The target is a BrnT family toxin from Meiothermus ruber.

Target sequence: MEVLNQMERAGTVLEMGGYWSLLPSADKNWEPNVIITAEIEGKIRRKHNVRPQEVHQALADPKRRSRPVMSEGENPVALVVGSTDAGRKLTMIVILLPDSLYLVSARTARAREIAEVHYE

Starting minibinder: SEIKEMEKKVKKKMREFIKMLKEDIKKLDKKTLKAYVKFDIWVYNKAKSLLGKNPVFKDLLNEIKSILEKAKKMVQ

A model of the two together, with the target as the first chain:
């Protein structure tokens, strides 16, 4: 039971590397906690008119696409494109922590970003 | 058995991951590869942690590790 679950989770993680999906849709053990600090929440609202619920919706988008981004820190950073429930396409920058996603930025996706990750 | 079928599925995904790594090393410019390698090391470490010391996966894990170490040196 536990051995099968652990192997299944490993397969899901390896598949993330192949398709660059940050969130496996069906595996609750792999739903990372999304961290949005009060500072980031204020910034994305003021600068980009993006609310936290829109970020959660866009990250939950089953069609979401992502790619790695250049970073100086130890943790990987990804650019993620996904749609809110209302159809608004967001570009989000997240740091991948061991058990969570830390939101750095969220804004309306630009056409170049949508094309770059092949979001359809 | 259920265990053997899951082992087969995981090995297939490991081989697909290896194929992707080799293609990325071949195709990507140095800056892009550097970002991808950091993420792929994270993926490898997570997968290794979940699979433990199960000998079924030893050779493939060693192959992934070897490819990632080579790629890491290439992008330094």
């Amino acid at each position: 039971m536990e051995v099968l679950n652990q192997m299944e989770r490993a397969g899901t993680v390896l598949e993330m590397g192949g398709y660059w999906s940050l969130l496996p849709s069906a595996d609750k053990n792999w739903e990372p906690n999304v961290i949005i600090t009060a500072e980031i929440e204020g910034k994305i609202r003021r600068k980009h008119n993006v609310r936290p619920q829109e970020v959660h919706q866009a990250l939950a988008d089953p069609k979401r696409r992502s790619r790695p981004v250049m970073s100086e820190g130890e943790n990987p950073v990804a650019l993620v494109v996904g749609s809110t429930d209302a159809g608004r396409k967001l570009t989000m920058i997240v740091i991948l922590l061991p058990d969570s996603l830390y939101l750095v930025s969220a804004r309306t996706a630009r056409a170049r970003e949508i094309a770059e990750v092949h979001y359809e | 058995s259920e265990i053997k079928e899951m082992e087969k599925k995981v090995k297939k995904k490991m081989r697909e991951f290896i194929k992707m790594l080799k293609e990325d090393i071949k195709k990507l410019d140095k800056k892009t590869l550097k970002a991808y390698v950091k993420f792929d090391i994270w993926v490898y470490n997570k997968a290794k942690s979940l699979l433990g010391k199960n000998p079924v996966f030893k050779d493939l894990l060693n192959e992934i590790k070897s490819i990632l170490e080579k790629a890491k040196k290439m992008v330094q």

All structures and binding outcomes here were computed, and none was measured.

The first candidate changed the binder's Lys34→Ser and Leu50→Met. Lys34 had rested on the target's Met70, and Leu50 on its Arg9 and Ala10. In this variant, predicted recognition of the target was intact. Ser34 made no lasting contact, while Met50 also reached the target's Val13, so a loss and a gain may have cancelled. The starting design remained the current lead.

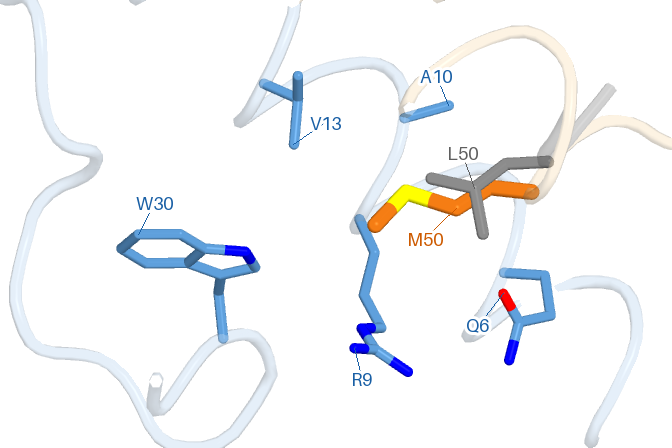
Leu50→Met near the target's Arg9, Ala10 and Val13, with the old side chain gray, the new one orange and target residues blue. Only one of the repeated predictions is pictured each time, with dashes for its possible hydrogen bonds; the text follows the consensus of the predictions, so the two can differ.

Next came Glu2→Lys, Tyr36→Gln, Lys38→Glu and Ala47→Arg. On the target, Glu2 had touched Leu4, Tyr36 Pro68 and Ala47 Leu14, while Lys38 hydrogen-bonded to Ser71 and Gly73. The predicted consequence was greatly weakened binding. No reliable complex emerged. Glutamate cannot donate lysine's hydrogen bonds, and arginine may have been too bulky and polar beside Leu14.

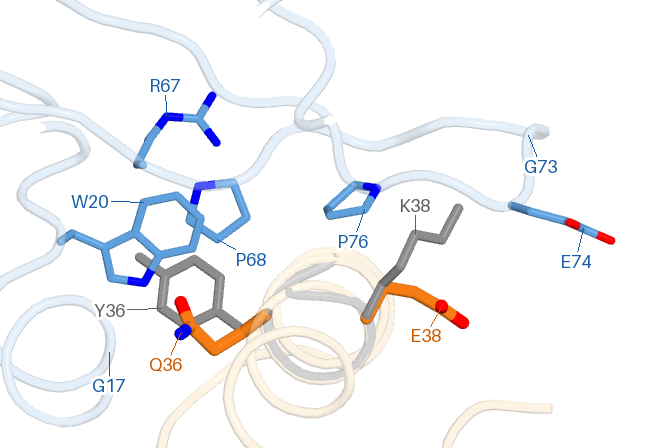
Lys38→Glu and Tyr36→Gln, overlaid on the lead's pose, near the target's Pro68, Gly73 and Glu74.

Met6→Leu and Val10→Met altered the binder's first helix, where Met6 had lain against the target's Leu4, Met7 and Glu8, and Val10 against Met7. Following these changes, the modelled complex showed impaired binding. Its arrangement was uncertain. Both new residues were hydrophobic, so the problem may have been shape.

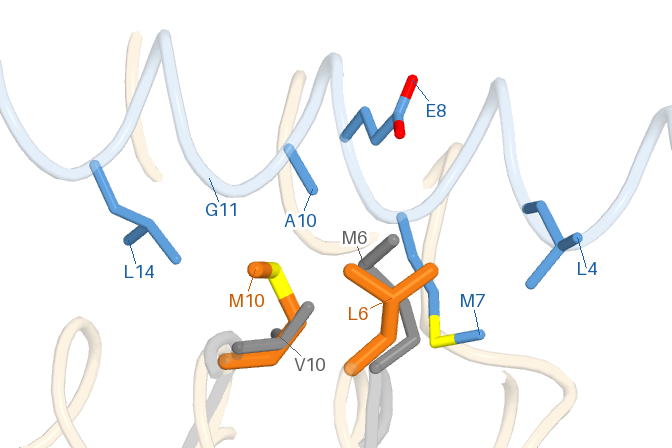
Met6→Leu and Val10→Met near the target's Leu4, Met7 and Glu8.

Another candidate combined Ala35→Glu, Val43→Ala, Ala47→Val and Lys53→Ser. Ala35 had touched the target's Pro68, Val43 its Val13 and Leu14, and Ala47 its Leu14; Lys53 had no regular partner. Predicted recognition was far better, and this became the current lead. Glu35 now met the target's Met70, Ala43 its Met16, and Val47 its Ala10, Val13 and Leu14. The binder's Tyr36 also gained Leu22, and Phe39 gained Pro68 and Ala78. Shifting bulk one turn along the second helix may have seated it better, though no change was tested alone.

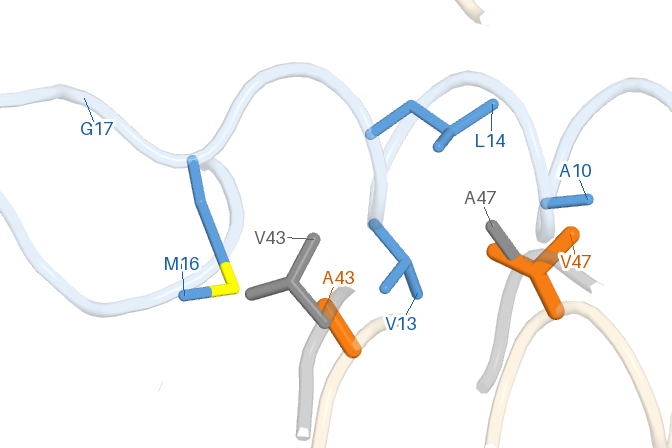
Ala47→Val and Val43→Ala near the target's Ala10, Val13, Leu14 and Met16.

Leu21→Ile and Leu28→Met involved a helix residue with no consistent target contact and a loop residue that only grazed the target's Tyr19. The computed consequence was strengthened binding, and both changes joined the current lead. Neither new side chain held on to the target, so the contacts did not explain the gain.

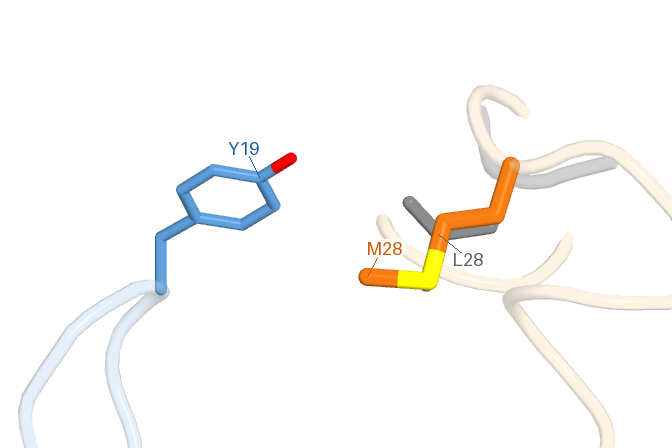
Leu28→Met near the target's Tyr19.

Phe39→Val was paired with Leu50→Lys. Phe39 had nestled among the target's Met16, Leu22, Pro68, Pro76, Val77, Ala78 and Leu96, and Leu50 against its Arg9 and Ala10. The complex showed severely impaired binding in the prediction, with no dependable placement. Valine probably underfilled the hydrophobic pocket, and lysine may have been repelled by Arg9.

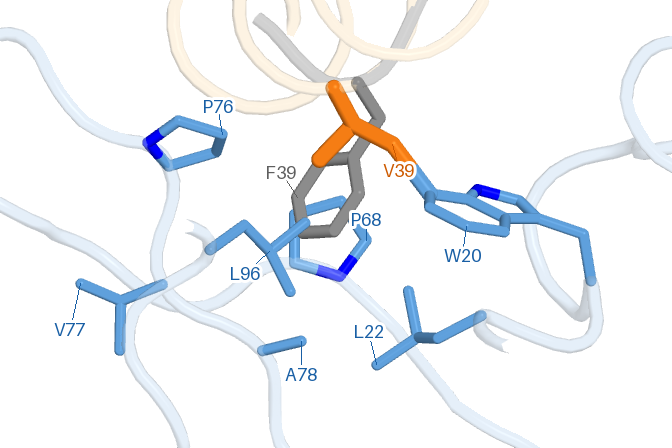
Phe39→Val among the target's Leu22, Pro68, Pro76, Ala78 and Leu96.

The next candidate carried Ala43→Val and Lys46→Gln. Ala43 had touched the target's Met16, while Lys46 lay on its Val13, hydrogen-bonded to the Pro98 backbone and formed a salt bridge with Asp99. Predicted recognition was much poorer. Gln46 kept everything but the salt bridge. Val43 moved to Val13, and the binder's Val47 lost Ala10 and Val13, suggesting that crowding added to the cost of the missing charge.

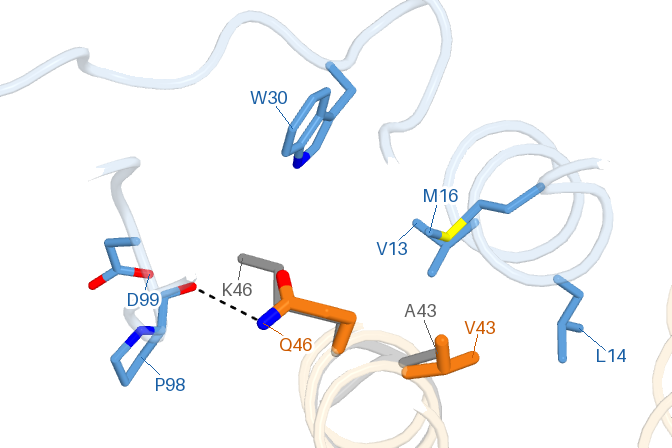
Lys46→Gln and Ala43→Val near the target's Val13, Met16, Pro98 and Asp99.

Lys38→Thr and Leu51→Arg replaced the hydrogen-bond partner of the target's Ser71 and Gly73 and a leucine covering its Gln6, Met7 and Ala10. The expected consequence was sharply weakened binding. The binder could not be placed with confidence. Threonine was probably too short to reach that loop, and arginine would have put a charge on a largely nonpolar patch.

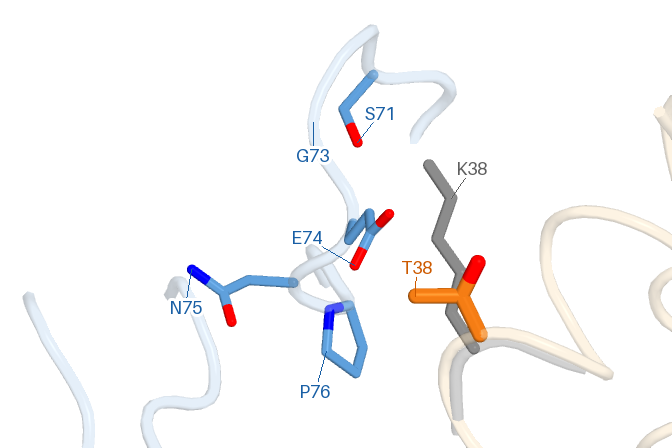
Lys38→Thr, overlaid on the lead's pose, near the target's Ser71, Gly73 and Pro76.

Glu2→Arg and Glu7→Leu changed residues touching the target's Leu4 and Met7, respectively. Afterward, the modelled complex showed heavily impaired binding. Both contacts survived, although the binder's Tyr36 lost the target's Leu22. That hardly explained so large a drop; removing two negative charges from a lysine-rich binder may have mattered.

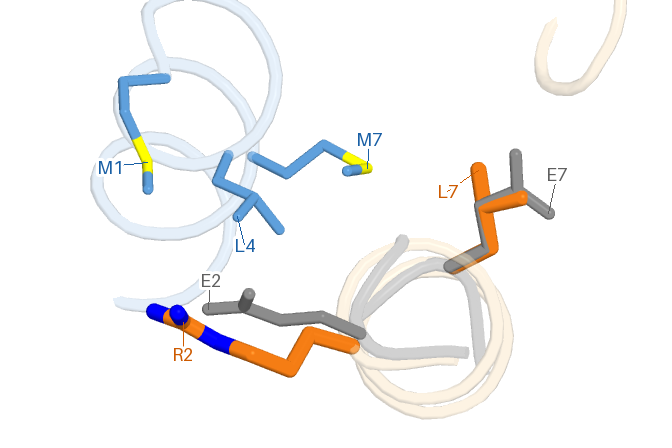
Glu2→Arg and Glu7→Leu near the target's Met1, Leu4 and Met7.

Glu2→Tyr came with Glu35→Gly. Glu2 had touched the target's Leu4, and Glu35 its Pro68 and Met70. Recognition was predicted to be far poorer. Tyr2 kept Leu4, but Gly35 only brushed its partners. The binder's Phe17 gained the target's Gly17, while Tyr36 lost Leu22, Phe39 lost Met16 and Trp42 lost Pro24. Glycine may have loosened the helix carrying those last three aromatics.

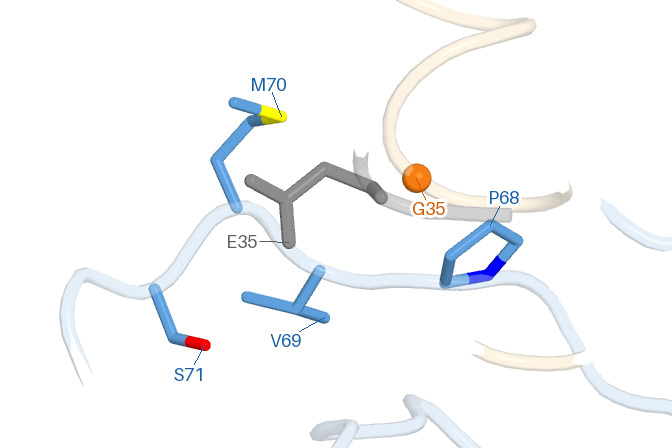
Glu35→Gly near the target's Pro68 and Met70.

Glu7→Tyr, Phe17→Tyr, Glu35→Met and Val47→Ile were tried together. On the target, Glu7 had touched Met7, Phe17 Leu14, Glu35 Pro68 and Met70, and Val47 Ala10, Val13 and Leu14. The predicted consequence was much weaker binding. Tyr7 kept its partner, Tyr17 added Gly17 and Met35 added Val69, but Ile47 lost Ala10. The binder's Trp42 and Ala43 also lost the target's Pro24 and Met16, respectively. The added bulk may have lifted the second helix.

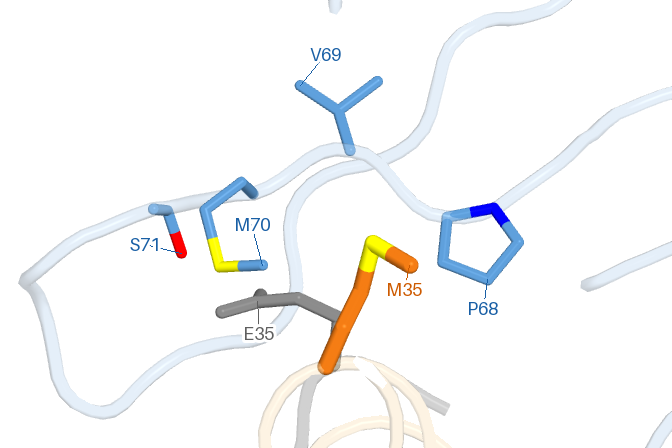
Glu35→Met near the target's Pro68, Val69 and Met70.

Then came Glu35→Asp and Trp42→Tyr. Glu35 had lain on the target's Pro68 and Met70. Trp42 had spanned its Met16, Pro24, Trp30, Pro76 and Leu96 and hydrogen-bonded to the Leu97 backbone. Following these changes, computed binding was badly impaired. Asp35 merely skimmed the surface, and Tyr42 kept the hydrogen bond but lost Met16, Pro24 and Trp30. The binder's Tyr36, Phe39 and Ala43 each shed a contact too. The smaller ring probably could not cover the same area.

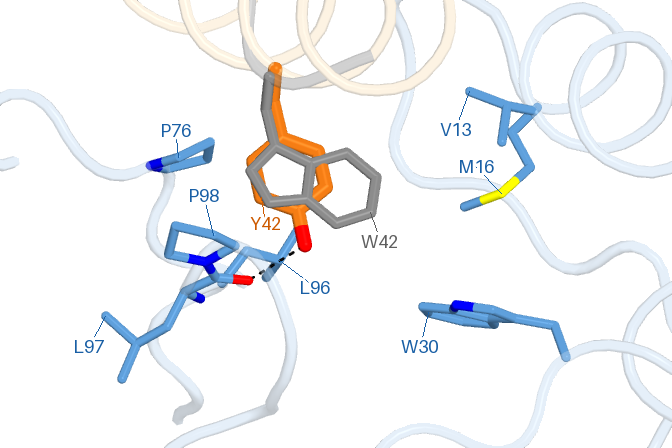
Trp42→Tyr near the target's Met16, Trp30, Pro76, Leu96 and Leu97.

Another candidate made Lys13→His and Tyr36→Met. Lys13 had lain along the target's Gly11, Leu14 and Glu15, forming a salt bridge with the last. Tyr36 had touched the target's Tyr19, Leu22 and Pro68 and hydrogen-bonded to the Tyr19 backbone. Modelled recognition was much poorer. His13 kept its packing without the salt bridge, Met36 made only glancing contact, and the binder's Phe39 and Trp42 both lost the target's Met16. Giving up two polar anchors likely contributed.

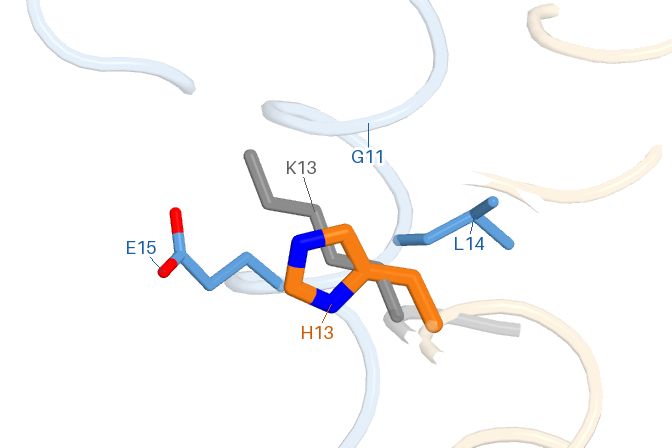
Lys13→His near the target's Gly11, Leu14 and Glu15.

Met20→Leu, Phe39→Tyr, Ala43→Asp and Leu51→Ser went in together. On the target, Met20 had touched Gly17, Phe39 the pocket around Pro76 and Leu96, Ala43 Met16, and Leu51 Gln6, Met7 and Ala10. The predicted consequence was drastically weakened binding. No trustworthy complex was obtained. Three of the changes put polar groups at mostly hydrophobic sites, a plausible cause, though their shares could not be separated.

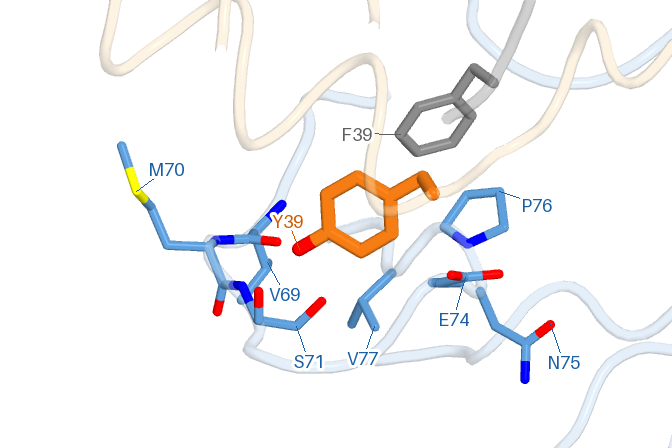
Phe39→Tyr, overlaid on the lead's pose, near the target's Val69, Pro76 and Val77.

Met20→Ser and Lys38→Leu replaced the residue against the target's Gly17 and the lysine bonded to its Ser71 and Gly73. The complex was predicted to show severely impaired binding, and its geometry was unresolved. Leucine's side chain cannot hydrogen-bond, which fit the idea that this loop needed a long donor, although Ser20 may also have contributed.

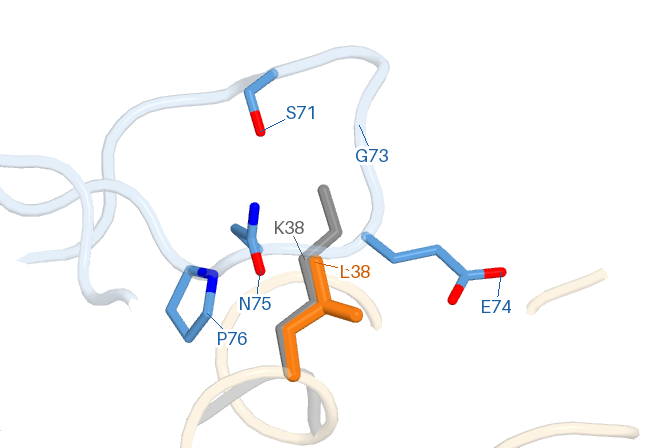
Lys38→Leu, overlaid on the lead's pose, near the target's Ser71, Gly73 and Pro76.

Lys46→Gln returned, now with Val47→Ala. Lys46 had engaged the target's Val13, Pro98 and Asp99, and Val47 its Ala10, Val13 and Leu14. In this variant, expected recognition was far poorer. Gln46 again lacked the Asp99 salt bridge, and Ala47 lost Val13. The binder's Leu50 gained the target's Gln6, but Lys13, Tyr36 and Phe39 each lost a contact. The missing salt bridge was a likely factor in both Gln46 candidates, though each carried a second change.

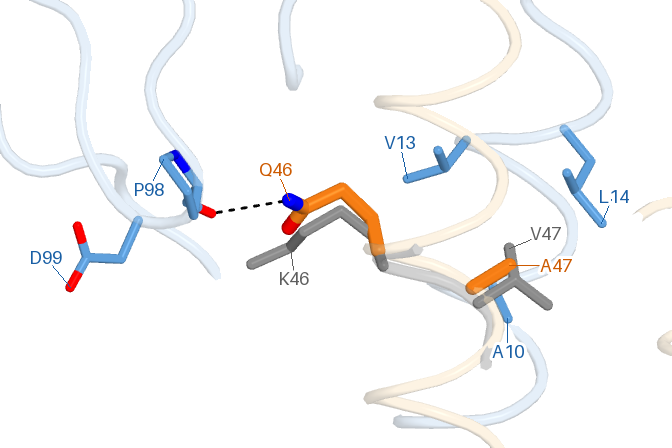
Lys46→Gln and Val47→Ala near the target's Val13, Leu14, Pro98 and Asp99.

Glu7→Asp and Lys13→Tyr altered the residue touching the target's Met7 and the salt-bridge partner of its Glu15. The computed consequence was greatly weakened binding. The binder sat differently, and neither new residue kept a stable target contact. As with histidine, losing the charge opposite Glu15 may have mattered.

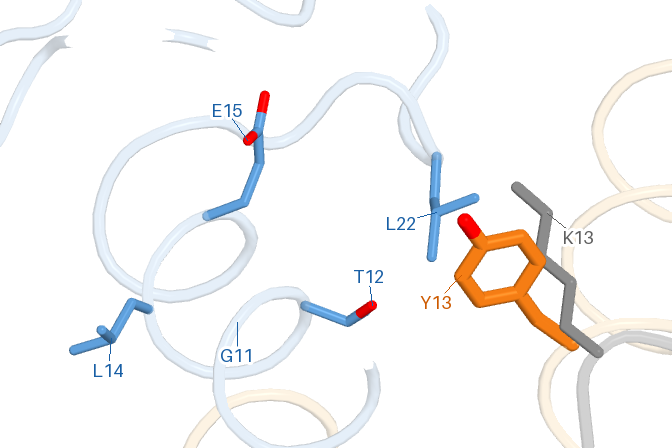
Lys13→Tyr near the target's Gly11, Leu14 and Glu15.

The best design overall was the fifth candidate, carrying Leu21→Ile, Leu28→Met, Ala35→Glu, Val43→Ala, Ala47→Val and Lys53→Ser. Its interface was modelled with confidence, and its predicted binding was far better than the starting design's.

Final sequence: SEIKEMEKKVKKKMREFIKMIKEDIKKMDKKTLKEYVKFDIWAYNKVKSLLGSNPVFKDLLNEIKSILEKAKKMVQ

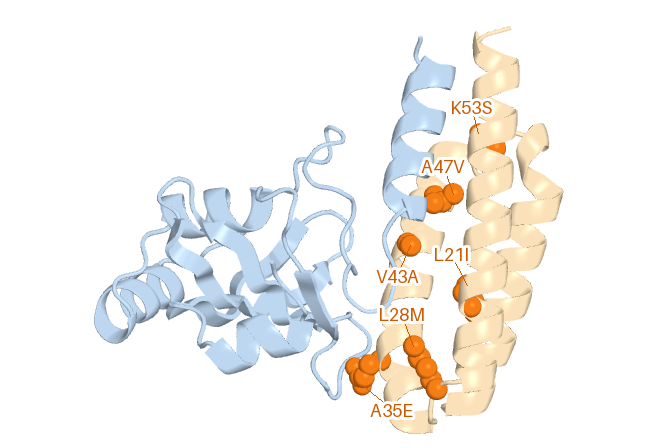
The whole final complex, with the target pale blue, the binder pale orange and side chains that differ from the start as orange spheres.

Since every candidate carried several changes, the preferences at single positions are inferences. The predictions favored an aromatic core on the binder's second helix: Phe39 in the target's pocket around Pro68, Pro76 and Leu96, Trp42 spanning Met16 to Trp30, and Tyr36 bonded to the Tyr19 backbone. Around it they favored binder lysines at 13 for the target's Glu15, at 38 for its Ser71 and Gly73, and at 46 for its Asp99. Along the target's first helix and adjoining Met16, they favored closely fitted nonpolar binder residues: Met6, Val10, a small Ala43, a slightly larger Val47, leucine or methionine at 50, and Leu51. The binder's glutamates at 2, 7 and 35 also seemed worth keeping, for less clear reasons.

The predictions argued against shrinking the aromatics, replacing those lysines, putting polar groups on the hydrophobic face, adding bulk at 43 or 47 beyond that fit, and placing glycine in the second helix.